User: What is the target, and where does the binder sit on it?

Reply: The target is a phage gp6-like head-tail connector protein. The binder, a nanobody, covers a helical surface and an adjoining stretch of loop and strand. Every structure here, and every gain, loss or tie, is computed rather than measured.

User: Here is the target sequence: MIDLAKAKLHCRVDHDDEDTLIQAYIDAANEQIQAHLDRKVITTEAERVNENDLVDNKALDAARLLFVAHLYANREATIQATIELPLGYWSLIQPYRNMGV

And the starting nanobody: QVQLVESGGGLVQAGGSLRLSCAASGRTENIPFVAWFRRAPGKEREFVAAILWKGGRSYYTDSVKGRFTISRDHAKNTVSLQMNSLRPEDTAVYYCAAHLGDVKTKYLKRSWGQGTRVTVSA

Predicted starting complex, target first:
Amino acid sequence: MIDLAKAKLHCRVDHDDEDTLIQAYIDAANEQIQAHLDRKVITTEAERVNENDLVDNKALDAARLLFVAHLYANREATIQATIELPLGYWSLIQPYRNMGV
Amino acid sequence: QVQLVESGGGLVQAGGSLRLSCAASGRTENIPFVAWFRRAPGKEREFVAAILWKGGRSYYTDSVKGRFTISRDHAKNTVSLQMNSLRPEDTAVYYCAAHLGDVKTKYLKRSWGQGTRVTVSA
């Protein structure tokens, strides 16, 4: 998990005016990463309910930071656009994806 | 293609209420969240409120907390902003923004509506 201070540092934000928005981006990243992995991300092994649950890790933190920075950099776009997520994001999460059997 | 249409703006006296609506059409798969922004005359666009599409958690800037309520309707693909106890400083053009994921293409789409004008008279 990442906190607001780490996200702001990564995005080079030196003010508090957008704290609530950046927190919304963090929470959206957490939901979107689980959707992209097709797995629930849990904090500790004791929380495991399904065999496929994934214990959180530092690679996912790096992916969260890339996702949040992508949203933040594009927060003011005034036209409809399709903007590709960074290749680093996909490289960080791909090893953890539920490939199914 | 995703299109966003805002509605519900108008002229209202201080203390009054308005309900803004944002309708999304087209492909709306895998929406991470929807947000409202506003731009007052002579000011930069500022964040107002957001809602996580799946989880439903809502977020508000401090100046509107307790007065505005954001909600979503999965069946209608709409997000609403209920604005109560309106003040002259709430006068702005309000914009709906959506971030839409497309898993097949690995893209995140950013869409804005044209905006809806809210004027709060003293």

With residues numbered sequentially along each chain, is the binder mutation R110Y favourable for binding?

Reply: Yes, it is predicted to be favourable, and becomes the running best. In CDR3, R110 lies against target N74 and hydrogen-bonds to the backbones of N74 and A81. The tyrosine lacks those bonds in this model but touches both L71 and N74. Binder L108 also gains target F67, while binder S111 loses Q80. A ring may suit this partly nonpolar patch better than a charge.

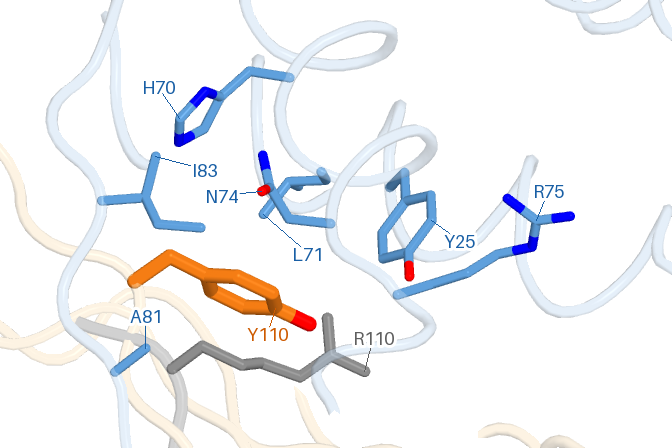
R110Y near target H70, L71 and N74, with the old side chain gray, the new one orange and target residues blue. Only one of the repeated predictions is pictured each time, with dashes for its possible hydrogen bonds; the discussion ignores those that don't recur across predictions.

User: Rate H99T: helps, hurts, or neutral?

Reply: Neutral in the predictions, so the running best keeps H99. Histidine and threonine both rest on target L71 from this CDR3 position, which suggests that the contact does not require a ring.

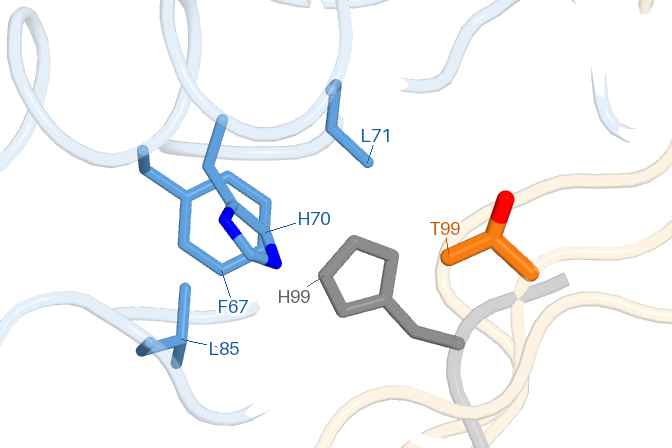
H99T with target F67, H70, L71 and L85.

User: Pick the word for the F33A variant's binding: stronger or weaker?

Reply: Weaker, as modelled, so it is not kept. F33 in CDR1 sits against target Y25 and A28, whereas alanine only grazes A28. A methyl group is probably too short to cover this face of the helix.

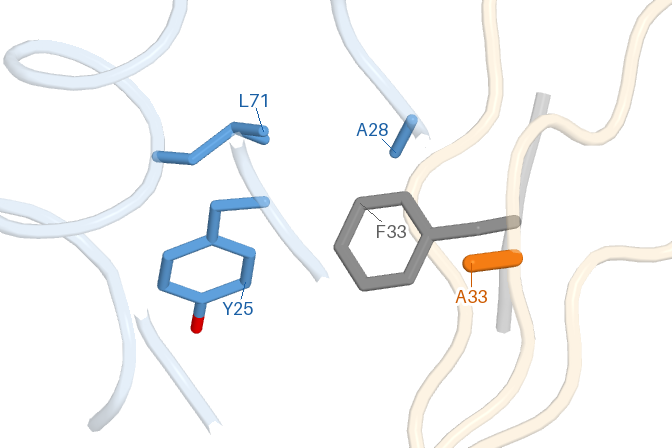
F33A with target Y25, A28 and L71.

User: Does the variant with P32I, K54S and R57K show enhanced affinity over the running best?

Reply: Yes, predicted affinity is enhanced, and all three mutations carry forward. In CDR1, isoleucine settles against target Q32, which proline only brushes. In CDR2, serine turns a marginal contact with target E31 into a hydrogen bond, and K57 preserves the salt bridge to target D27. Binder Y107 gains target I83, while binder F33 loses A28. The new packing and hydrogen bond plausibly help, but no single mutation can take the credit.

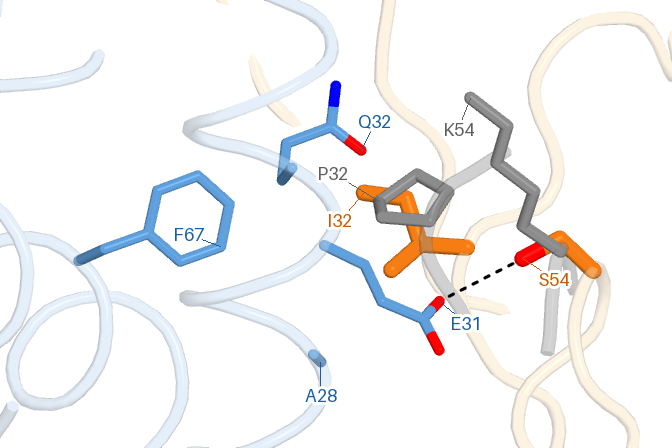
P32I and K54S with target A28, E31 and Q32.

User: Are I32V, D102K and Y110T together a favourable change?

Reply: No, they are predicted to be strongly unfavourable and are dropped. In the running best, Y110 now nestles among target H70, L71, N74 and I83, hydrogen-bonds to H70's side chain and backbone, and pairs its backbone with A81. Threonine loses all of this, the likeliest cause. Binder V32 touches target A28 and Q32, and position 102 in CDR3 hardly reaches the target with either charge.

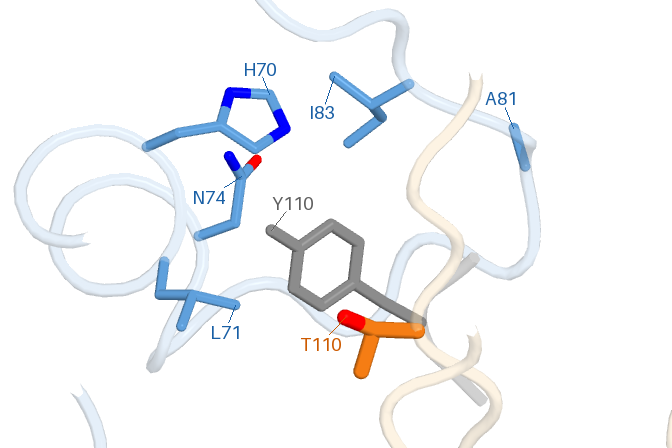
Y110T with target H70, L71, N74, A81 and I83.

User: Rate Y59K with L108F: helps, hurts, or neutral?

Reply: It hurts predicted binding badly, so the running best stands. Y59 in CDR2 lies along target T20, Q23, A24 and D27, hydrogen-bonding to D27. Lysine makes a salt bridge there but covers less of the helix. In CDR3, F108 trades target H70 for Q32 and H36, and the bonds from binder S54 to target E31 and binder Y110 to H70's backbone disappear. Lost aromatic surface at 59 and extra bulk at 108 could both contribute.

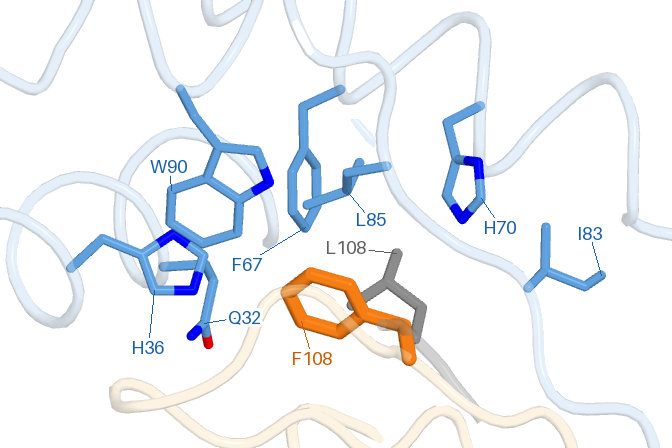
L108F with target Q32, H36, F67, H70 and L85.

User: With K106G, K109Y and Y110D, is binding stronger or weaker?

Reply: Weaker, by prediction, and none of these CDR3 mutations is kept. K106 lies on target W90 and shares a backbone hydrogen bond with L85; glycine loses the bond and most of the contact. Y109 touches target T82 just as lysine does. D110 retains the backbone bond to target A81 but none of the ring's contacts. The losses at 106 and 110 seem the likely causes.

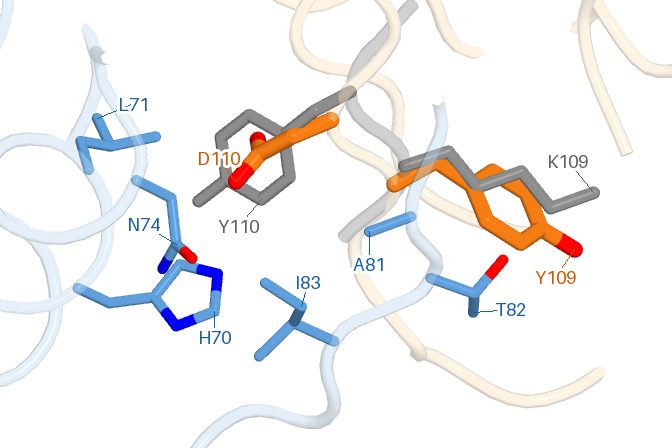
Y110D and K109Y with target H70, L71, N74, A81 and T82.

User: Does combining L52K, K106F and L108F enhance affinity?

Reply: No, computed affinity is greatly diminished, and the variant is set aside. In CDR2, K52 exchanges leucine's packing against target D27 and A28 for a salt bridge with E31. F106 keeps lysine's contacts. F108 holds its backbone bond to target I83 but leaves F67, H70 and L85 for L71, and binder Y110 loses its bonds to H70. Both variants with L108F fare poorly, hinting that leucine fits better, though neither isolates it.

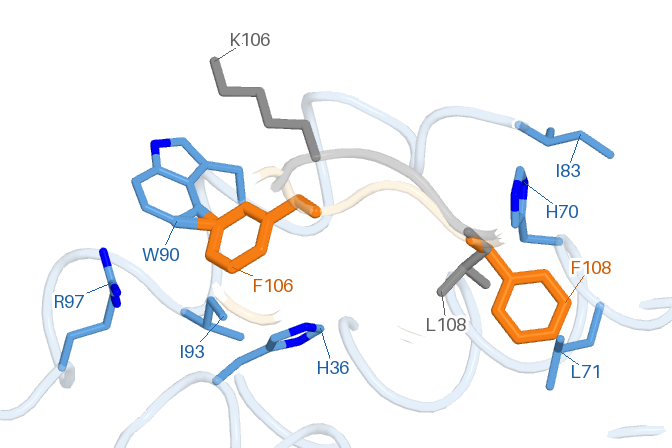
L108F and K106F with target H70, L71, I83 and W90.

User: Could you say whether K106M, Y107V and K109D are favourable together?

Reply: They are predicted to be neither favourable nor harmful, so the running best is unchanged. M106 keeps target W90 and the L85 backbone bond, adding H36 and Y89. Next along CDR3, V107 retains target T82 and E84 but loses I83, and D109 adds a hydrogen bond to T82. These positions appear tolerant while the backbone pairing holds, although gains and losses might also cancel.

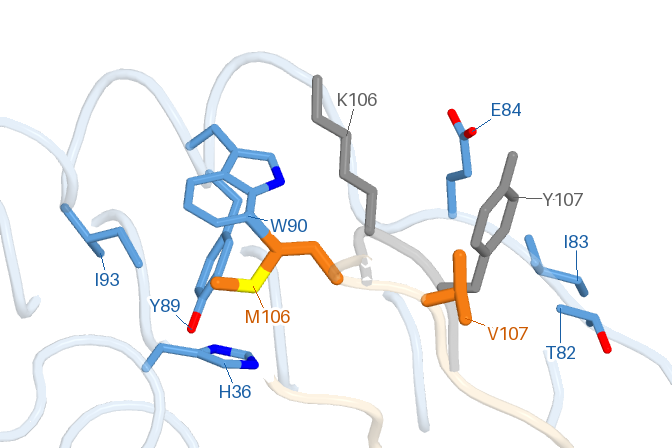
K106M and Y107V with target H36, T82, E84, Y89 and W90.

User: How do F33A, K106V and S111Q rate: helpful, harmful, or neutral?

Reply: Very harmful in the predictions, so they are dropped. A33 loses target Y25, and binder Y110 loosens its hold on target H70. V106 keeps target W90 and the L85 bond, while Q111 in CDR3 turns a faint contact with target Q80 into a hydrogen bond. F33A is the main suspect because it also hurts alone, though it may not explain the whole drop.

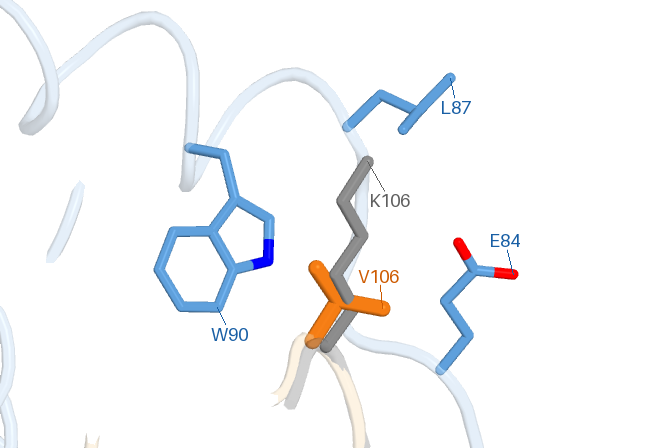
K106V with target E84, L87 and W90.

User: Which word fits binding with I32V and Y110M: stronger or weaker?

Reply: Much weaker, as modelled, and neither is kept. V32 shifts from target Q32 to A28. M110 gives up the tyrosine's whole network and touches target R75 instead, and binder S54 loses its bond to target E31. Methionine is nonpolar, but probably cannot stand in for a flat ring bearing a hydroxyl.

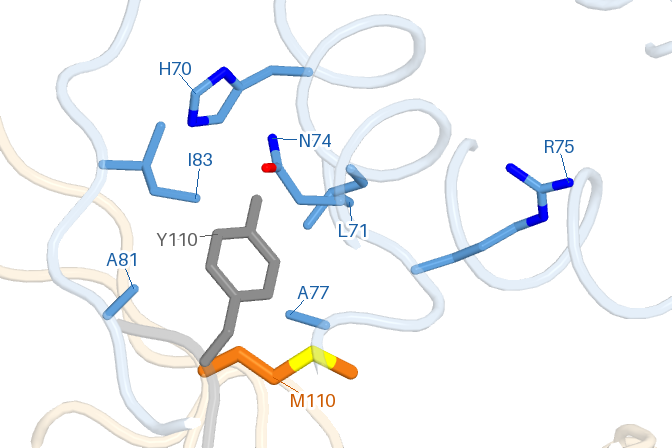
Y110M with target H70, L71, N74, R75 and A77.

User: Does the variant with I32V and K106G show enhanced affinity?

Reply: No, expected affinity is sharply diminished, so the running best stays. V32 still touches target Q32, but G106 loses the backbone bond to target L85 and scarcely meets W90. Binder Y110 also loses its bonds to target H70. Glycine's flexibility may loosen this stretch of CDR3, although a cost from I32V cannot be excluded.

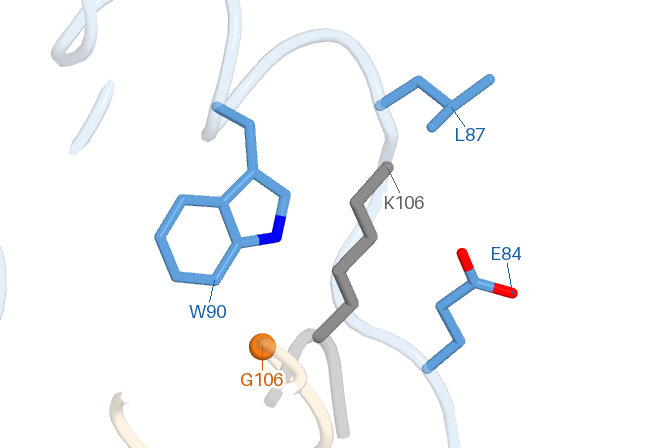
K106G with target E84, L87 and W90.

User: Is the combination of E29F, K106G and Y110M favourable?

Reply: No, it is predicted to be highly unfavourable and is not carried forward. Position 29 in CDR1 makes no lasting contact with either side chain. G106 again slips from target L85 and W90, and M110 keeps only the backbone bond to target A81. Binder W112 also loses its packing against target A77. Weakening both ends of the paired CDR3 segment probably explains the result.

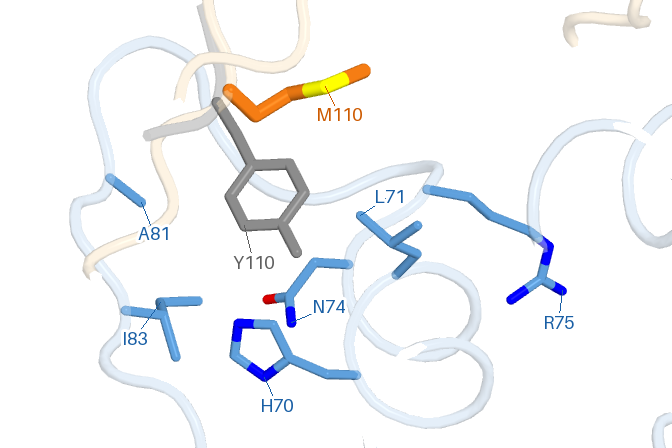
Y110M with target H70, L71, N74, A81 and I83.

User: Rate F33Y with Y107K: helps, hurts, or neutral?

Reply: It hurts, by prediction, so both are left behind. Y33 still meets target Y25, while K107 keeps target T82 and E84 but loses I83. Binder K106 loses its backbone bond to target L85, and binder Y110 trades its bonds to target H70 for one to R75's backbone. That suggests a shifted CDR3, though either mutation could be responsible.

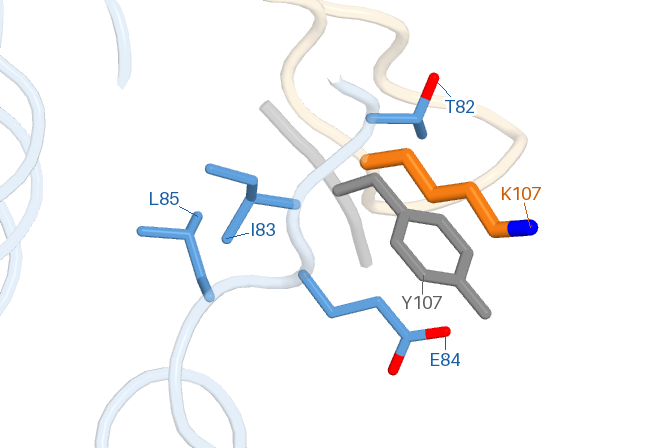
Y107K with target T82, I83, E84 and L85.

User: With F33R, Y107F and Y110A, is binding stronger or weaker?

Reply: Far weaker in the predictions, so the running best holds. This variant has no reliable placement on the target, so there are no new contacts to explain the result. Removing the ring at 110 and putting a charge beside target Y25 are both plausible liabilities.

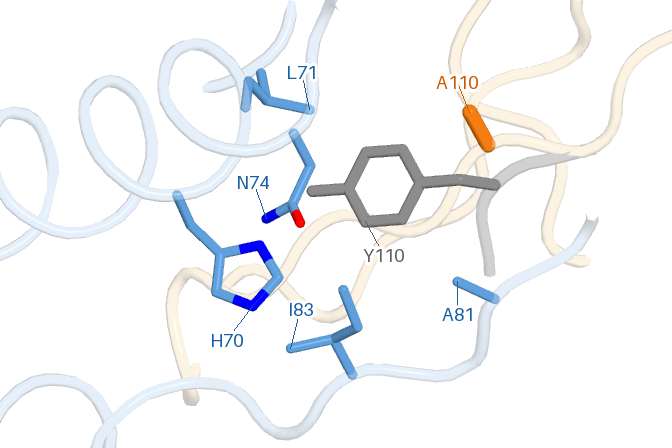
Y110A, laid onto the running best's pose, with target H70, L71, N74, A81 and I83.

User: Does the variant with F33L and K109Q show enhanced affinity over the running best?

Reply: Yes, predicted affinity is enhanced, and it becomes the running best. L33 keeps the contact with target Y25, while Q109 only skims target T82, where lysine packs. Elsewhere, binder H99 now touches and hydrogen-bonds to target Y25, and binder Q1 bonds to target Q80. Leucine may leave room for H99 while supplying the reach that alanine lacks, but neither mutation is tested alone.

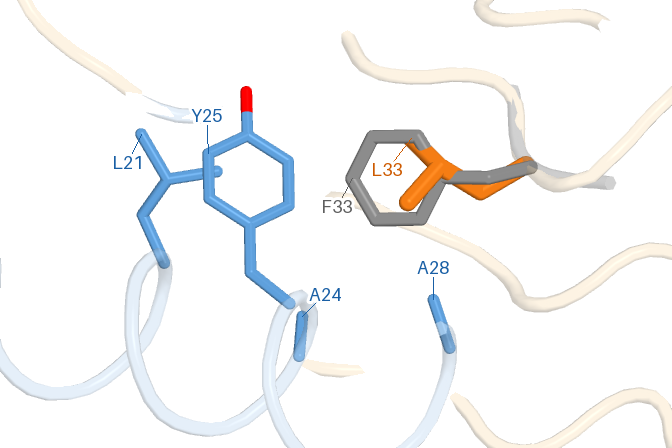
F33L with target L21, A24, Y25 and A28.

User: Which design is best overall?

Reply: That last variant, carrying P32I, F33L, K54S, R57K, K109Q and R110Y. It is predicted to bind far better than the start, with a confidently modelled interface. Its sequence is: QVQLVESGGGLVQAGGSLRLSCAASGRTENIILVAWFRRAPGKEREFVAAILWSGGKSYYTDSVKGRFTISRDHAKNTVSLQMNSLRPEDTAVYYCAAHLGDVKTKYLQYSWGQGTRVTVSA

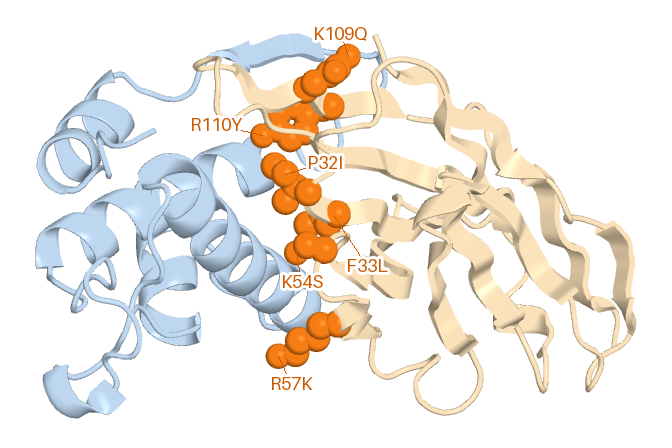
The final complex, with the target pale blue, the binder pale orange and side chains that differ from the start as orange spheres.

User: What does this target want from a binder?

Reply: The predictions favour a CDR3 that runs along the target's strand, with backbone bonds from binder 106, 108 and 110 to target L85, I83 and A81. They prefer tyrosine at 110 against target H70, L71 and N74, leucine at 108 against F67 and L85, and a side chain at 106 that reaches W90.

On the helices, the favoured design sets nonpolar I32 and L33 against target Q32 and Y25, with binder H99 also bonding to Y25. Binder S54, K57 and Y59 offer polar partners to the target's acidic E31 and D27, and framework F37 and F47 cover target L21.

The predictions argue against alanine at 33. With less certainty, since these mutations come in combinations, they also argue against replacing Y110, glycine at 106, phenylalanine at 108 and valine at 32.